Client: The target is the ribonuclease P protein component from Gemmatimonadaceae: MQAVRREGKRIRTDHLEVRALASLLPYARVGFVVPKYKHSGVARNQLKRRLREIVRTRLLATLPPGDVVIRSNPAAYAASFEQLVAELEAAGERARRALAARGA

The starting minibinder is: LPMIIPDENGKPFELYDAEAMEGLEITEEIQKEIEKFRKRIERAYRKGDYDKVDEIYDEFDNYLEKQKEIQELENQ

Consultant: All structures and binding effects discussed here are predicted by computation, not measured in a laboratory.

Client: What does the swap D17L do? The binder's D17, on its second strand, forms salt bridges with the target's R44 and K48.

Consultant: It is expected to reduce affinity sharply, and the variant has no reliable docked position. Leucine cannot pair with those positive side chains, which probably explains the loss.

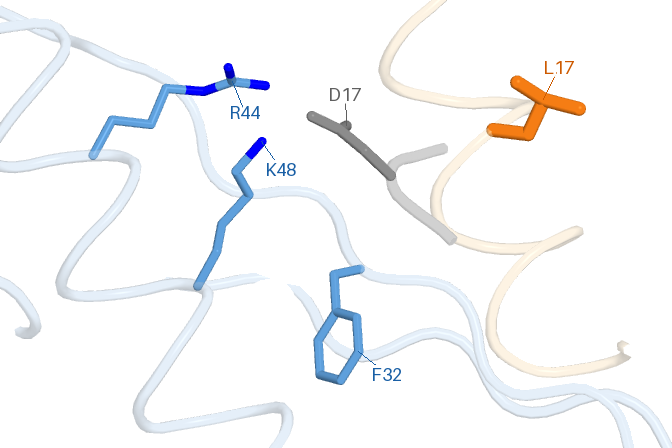
D17L overlaid on the parent's pose near F32, R44 and K48, with the old side chain gray, the new one orange and target residues blue. These views use one predicted model apiece and draw its polar contacts as dashes; the text counts only contacts that most of the models share.

Client: And D17G, at that same salt-bridging position?

Consultant: Again, a large drop in affinity is expected, with no dependable placement. Glycine adds no bulk, so the missing charge is the likelier common cause, though it may also loosen the strand.

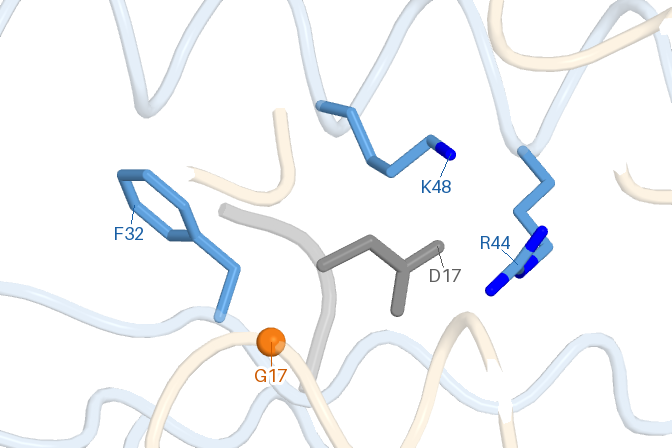
D17G overlaid on the parent's pose, beside the target's F32, R44 and K48.

Client: How about D61R? D61, in the binder's second helix, pairs with the target's K48.

Consultant: This swap is expected to reduce affinity greatly, leaving the binding mode uncertain. It presumably turns an attraction to K48 into repulsion.

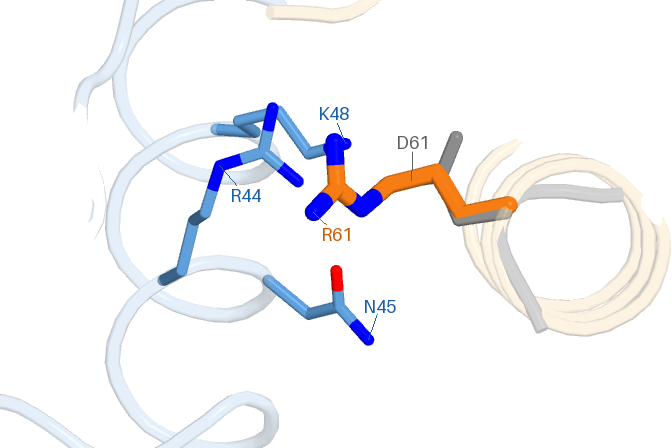
D61R overlaid on the parent's pose, with the target's R44, N45 and K48.

Client: What about F13Y with E19A? F13, on the second strand, rests against the target's V30 and L60, while E19, in a loop, only grazes its F32, V34, P35 and R44.

Consultant: Expected affinity falls steeply, and no convincing complex emerges. A hydroxyl may suit the hydrophobic patch poorly, or the lost negative charge may matter near R44. This variant cannot separate the two.

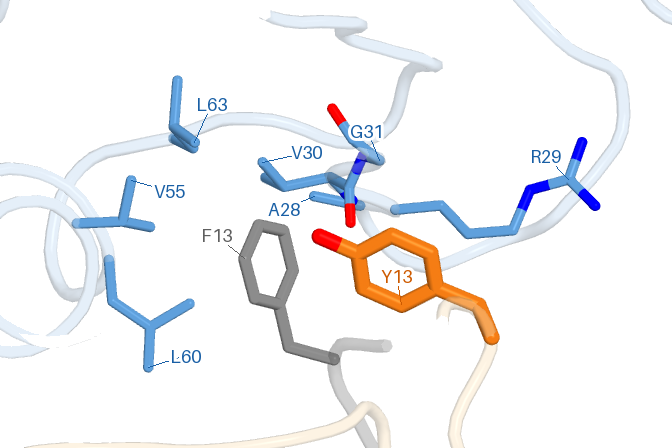
F13Y overlaid on the parent's pose, near the target's V30, V55, L60 and L63.

Client: Take K11D with L15V, both on the second strand. K11 has no lasting contact, and L15 lies against the target's V30 and F32.

Consultant: The pair is expected to reduce affinity, and its placement is unreliable. Valine may be too short to fill leucine's space, but the charge reversal at 11 could also contribute.

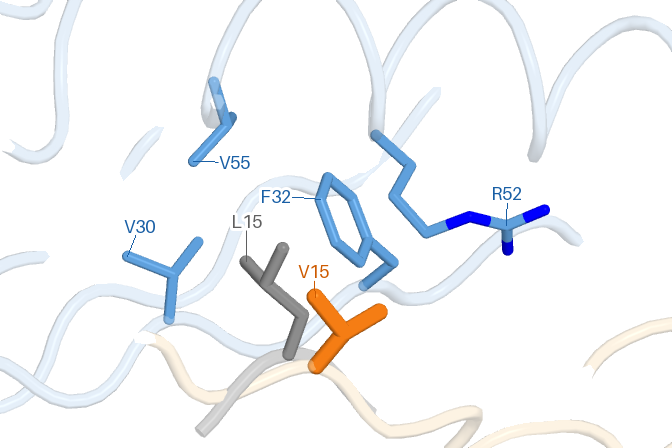
L15V with the target's V30, F32, R52 and V55.

Client: And L15F with Y16E? Next to L15 and its hydrophobic contacts, Y16 sits against the target's V30 and G31 and makes backbone hydrogen bonds with its V30 and F32.

Consultant: Together they are expected to reduce affinity severely, with no trustworthy pose. Phenylalanine might crowd the site, while glutamate gives up the ring covering the target's strand. Either could disturb the strand pairing.

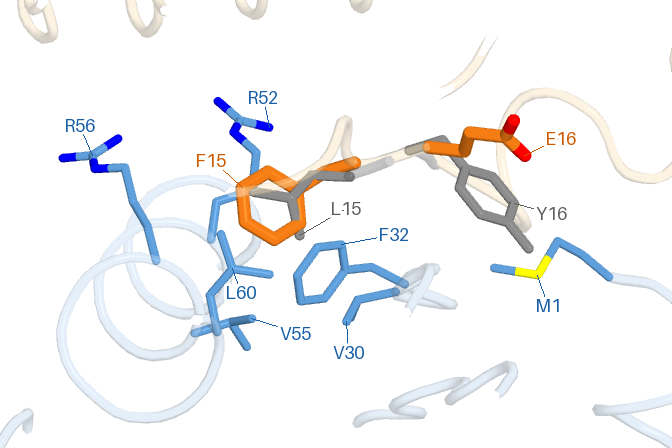
L15F and Y16E among target residues including V30, F32, V55 and L60.

Client: What does F13E do alone, replacing the ring that touches the target's V30 and L60?

Consultant: Affinity is expected to decline, and the binder finds no well-defined position. A charged group is probably a poor partner for those hydrophobic side chains.

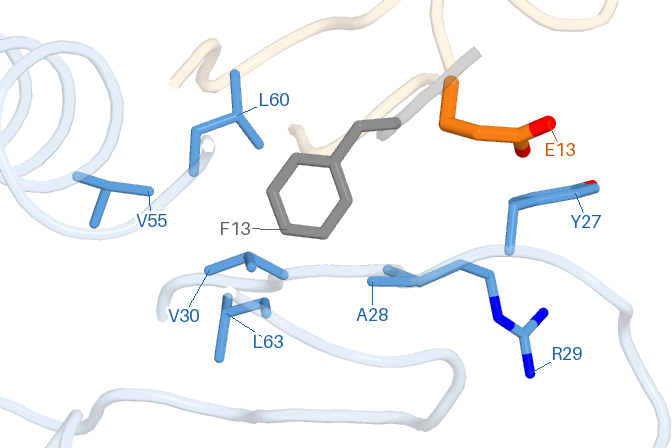
F13E overlaid on the parent's pose, near the target's V30, V55, L60 and L63.

Client: How do P6Y and D54Y fare together? P6, on the first strand, has no regular contact. D54, in the second helix, touches the target's R49 and forms a salt bridge with its R52.

Consultant: They are expected to enhance affinity greatly, so this variant becomes the parent sequence. Y54 lies across the target's R49, R52 and E53 and hydrogen-bonds to its R56, while Y6 stays out of contact. Elsewhere, the binder's I4 meets the target's Y27, and K11 hydrogen-bonds to the target backbone at L60 and A61.

A tyrosine ring can rest along arginine side chains while keeping a polar tip, which may outweigh the lost salt bridge. Still, replacing proline could help the first strand settle, so neither swap takes sole credit.

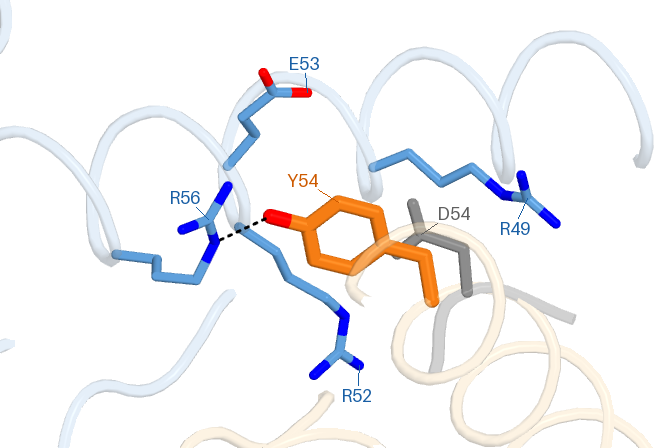
D54Y with the target's R49, R52, E53 and R56.

Client: What about E42Q? E42 is in the binder's first helix, with no persistent target contact.

Consultant: It is expected to enhance affinity and joins P6Y and D54Y in the parent sequence. Q42 makes no persistent contact either, so direct interactions don't explain the gain.

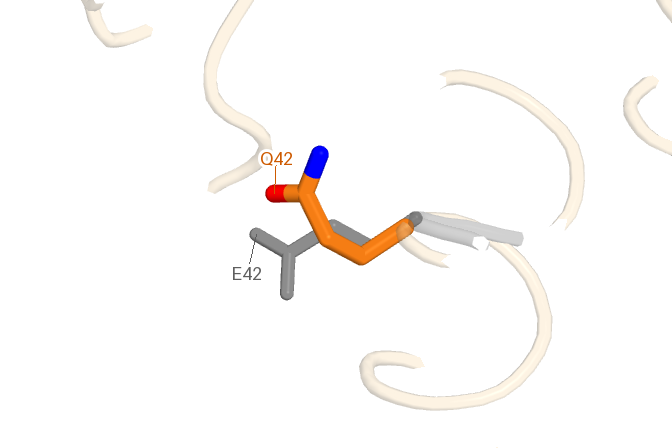
E42Q, with no target residue close enough to be drawn.

Client: And M3L, at a loop position that doesn't regularly touch the target?

Consultant: Expected affinity is essentially unchanged, so the parent sequence keeps M3. Leucine also stays clear of the target and is probably a mild substitute here.

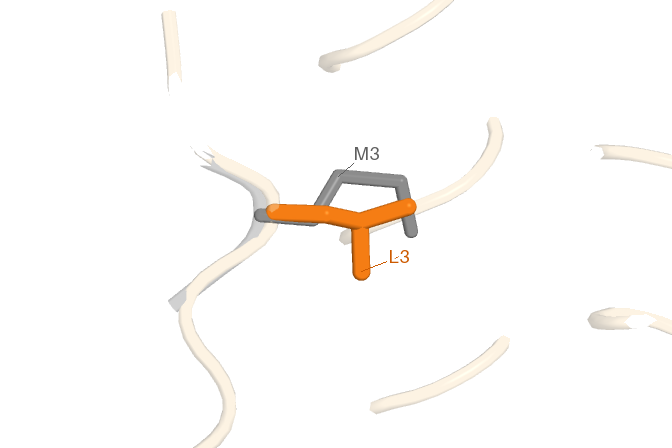
M3L, with no target residue near enough to show.

Client: Consider Y57E with D58L in the second helix. Y57 leans on the target's R52, while D58 touches its N45 and pairs with its R49.

Consultant: Affinity is expected to stay about level, and neither swap is kept. E57 still touches R52 and adds a salt bridge to it. L58 retains the N45 contact, while the binder's D51 takes over the pairing with R49. The rearranged charges may compensate for what is lost.

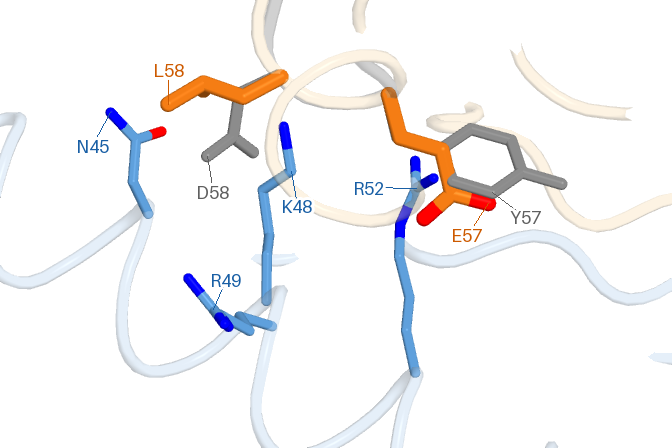
Y57E and D58L beside the target's N45, K48, R49 and R52.

Client: What of K11L with Y16F? K11 now hydrogen-bonds to the target backbone at L60, A61 and L63. Besides its backbone pairing, Y16 contacts the target's Q2, R29, V30 and G31 and hydrogen-bonds to Q2.

Consultant: A large loss of affinity is expected. L11 has no stable contact. F16 keeps the backbone pairing and touches V30 and G31, but loses Q2 and R29, and the binder's E19 slips off the target's V33. Both swaps remove hydrogen-bonding groups, so either may be costly.

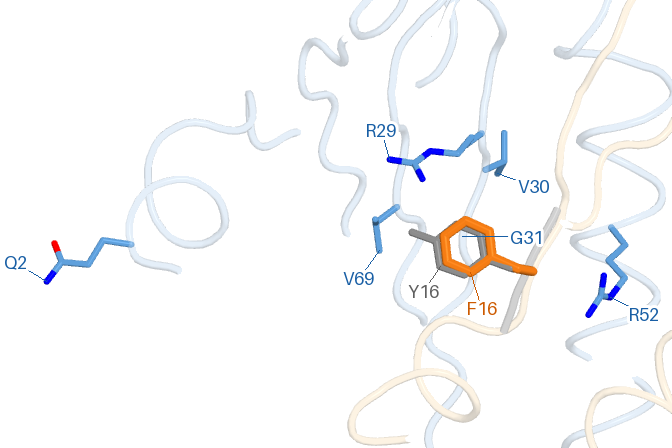
Y16F with target residues including Q2, R29, V30 and G31.

Client: How about M3F with Y57F? M3 is out of contact, and Y57 rests on the target's R52.

Consultant: This combination is expected to reduce affinity substantially. F3 remains out of contact and F57 still touches R52, but the binder's L15 and E19 lose their contacts with the target's F32 and V33, respectively. The local contacts don't explain the drop or show which swap causes it.

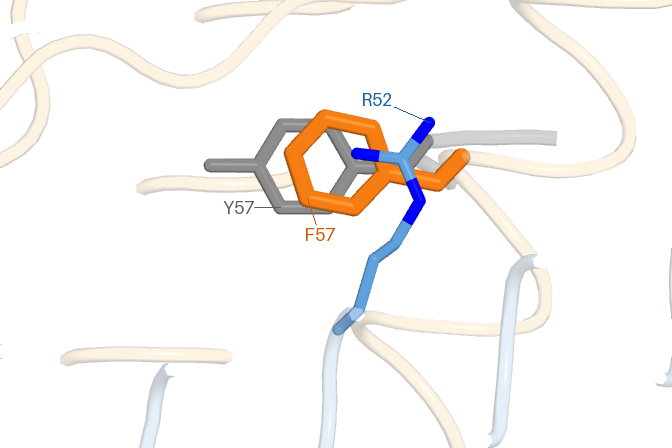
Y57F next to the target's R52.

Client: And K11I by itself, replacing the lysine that bonds to the target backbone at L60, A61 and L63?

Consultant: Expected affinity goes down. I11 makes no lasting contact, the binder's L15 leaves the target's L60, and the binder's E22 loses its salt bridge to the target's R5. Lysine's amino group probably anchors this end of the strand to backbone carbonyls, which isoleucine cannot do.

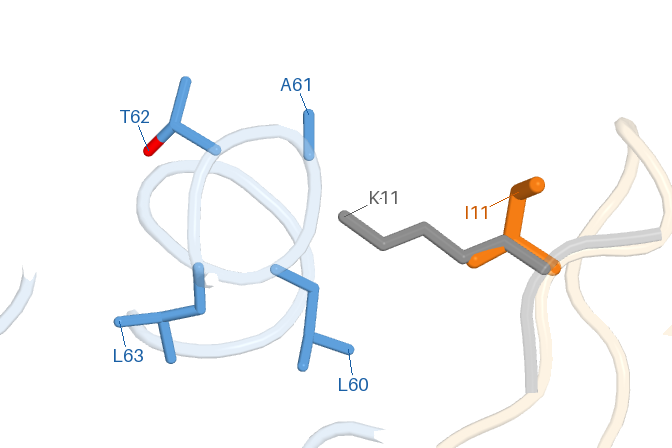
K11I beside the target's L60, A61, T62 and L63.

Client: What about Y16F alone? That tyrosine covers the target's R29, V30 and G31 and hydrogen-bonds to its Q2.

Consultant: Even alone, it is expected to reduce affinity sharply. F16 preserves the backbone pairing and those strand contacts, but touches the target's M1 instead of Q2. Since only a hydroxyl is removed, the bond to Q2 looks important, and its loss may account for much of the drop when K11L is also present.

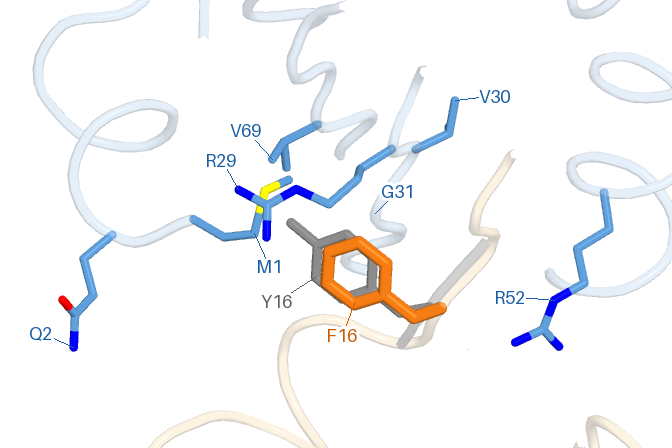
Y16F near target residues including M1, Q2, R29, V30 and G31.

Client: How does E14F fare? E14, on the second strand, touches the target's Y27 and R29 and makes backbone hydrogen bonds with its A28 and V30.

Consultant: The swap is expected to reduce affinity. F14 keeps all those contacts, but the binder's neighboring L15 loses touch with the target's F32 and L60. The ring may nudge the strand, and it also removes a negative charge near R29.

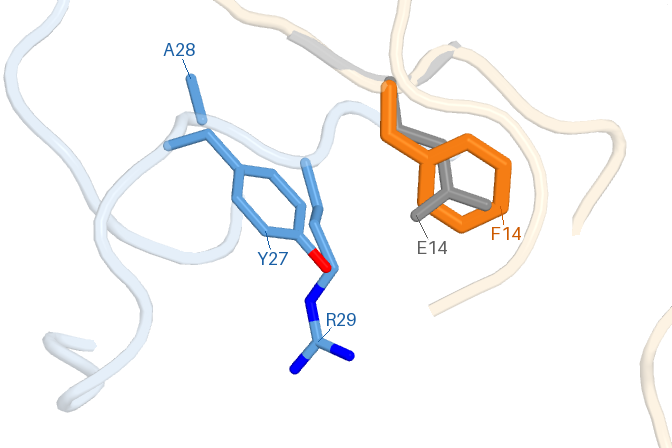
E14F with the target's Y27, A28 and R29.

Client: And D17S, replacing the aspartate that pairs with the target's R44 and K48?

Consultant: Expected affinity drops a long way. S17 only brushes the target's F32 and K48, and the binder shifts. Its Y54 and D58 gain contacts with the target's R56 and R52, but its K11, L15 and Y45 lose theirs with L60, V30 and R56, respectively. Leucine, glycine and serine all lack the negative charge, which points to that as the requirement.

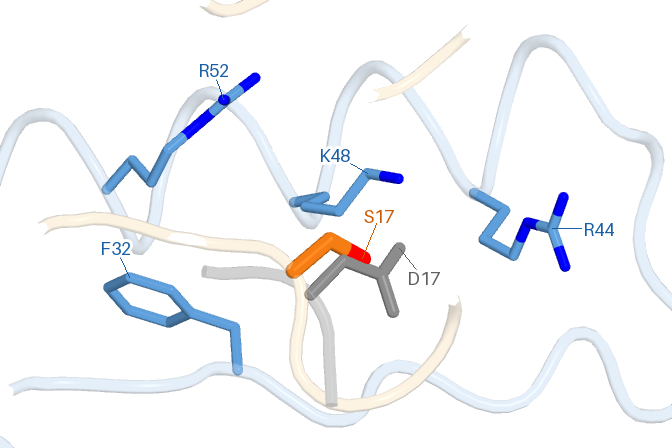
D17S with the target's F32, R44, K48 and R52.

Client: What about E19L with Y54F? E19 now touches the target's V33 and pairs with its R44. Y54 lies on the target's R49, R52 and E53 and hydrogen-bonds to its E53 and R56.

Consultant: These are expected to reduce affinity heavily, and no credible pose remains. One swap removes a charge and the other a hydroxyl, so lost polar interactions are a plausible cause, though their shares are unknown.

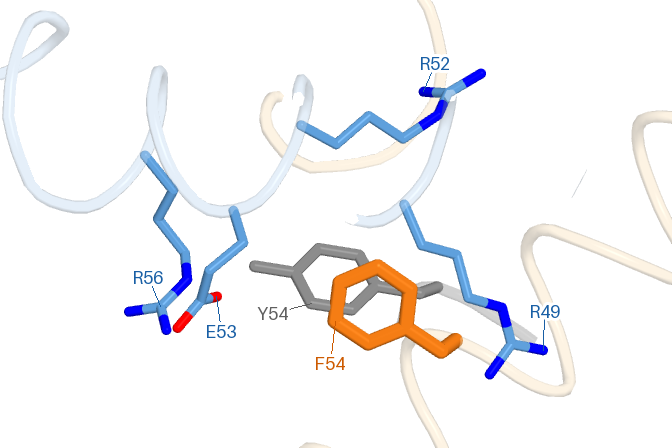
Y54F overlaid on the parent's pose, with the target's R49, R52, E53 and R56.

Client: Which design comes out best overall?

Consultant: The parent sequence carrying P6Y, E42Q and D54Y. It has a confidently modelled interface and is expected to enhance affinity greatly over the start: LPMIIYDENGKPFELYDAEAMEGLEITEEIQKEIEKFRKRIQRAYRKGDYDKVYEIYDEFDNYLEKQKEIQELENQ

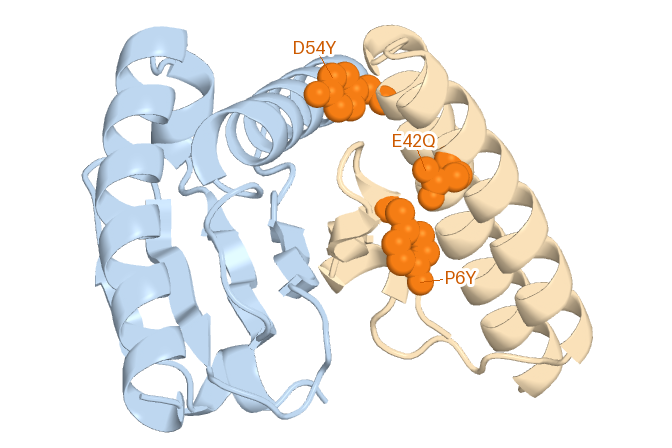
The whole final complex, with the target pale blue, the binder pale orange and side chains that differ from the start as orange spheres.

Client: So what does this target want from a binder?

Consultant: The predictions favor a strand that pairs with the target backbone at A28, V30 and F32, through binder positions 14, 16 and 18. Along it, they favor hydrophobic F13 and L15 against the target's V30, F32 and L60 patch, lysine at 11 to reach the backbone around L60, glutamate at 14 beside R29, and tyrosine at 16 to bond with Q2.

Against the target's positively charged helix, they favor acidic side chains, above all D17 facing R44 and K48, supported by D61 and probably E19. Tyrosine at 54 appears to suit the stretch from R49 to R56, though it is never changed alone. Positions 57 and 58 tolerate a joint swap that preserves salt bridges in the area, and Y6 and Q42 belong to the favored design without steadily touching the target.

The predictions argue against neutralizing position 17, reversing the charge at 61, putting an acid at 13, removing the hydroxyl at 16, or replacing K11 or E14 with a hydrophobic residue.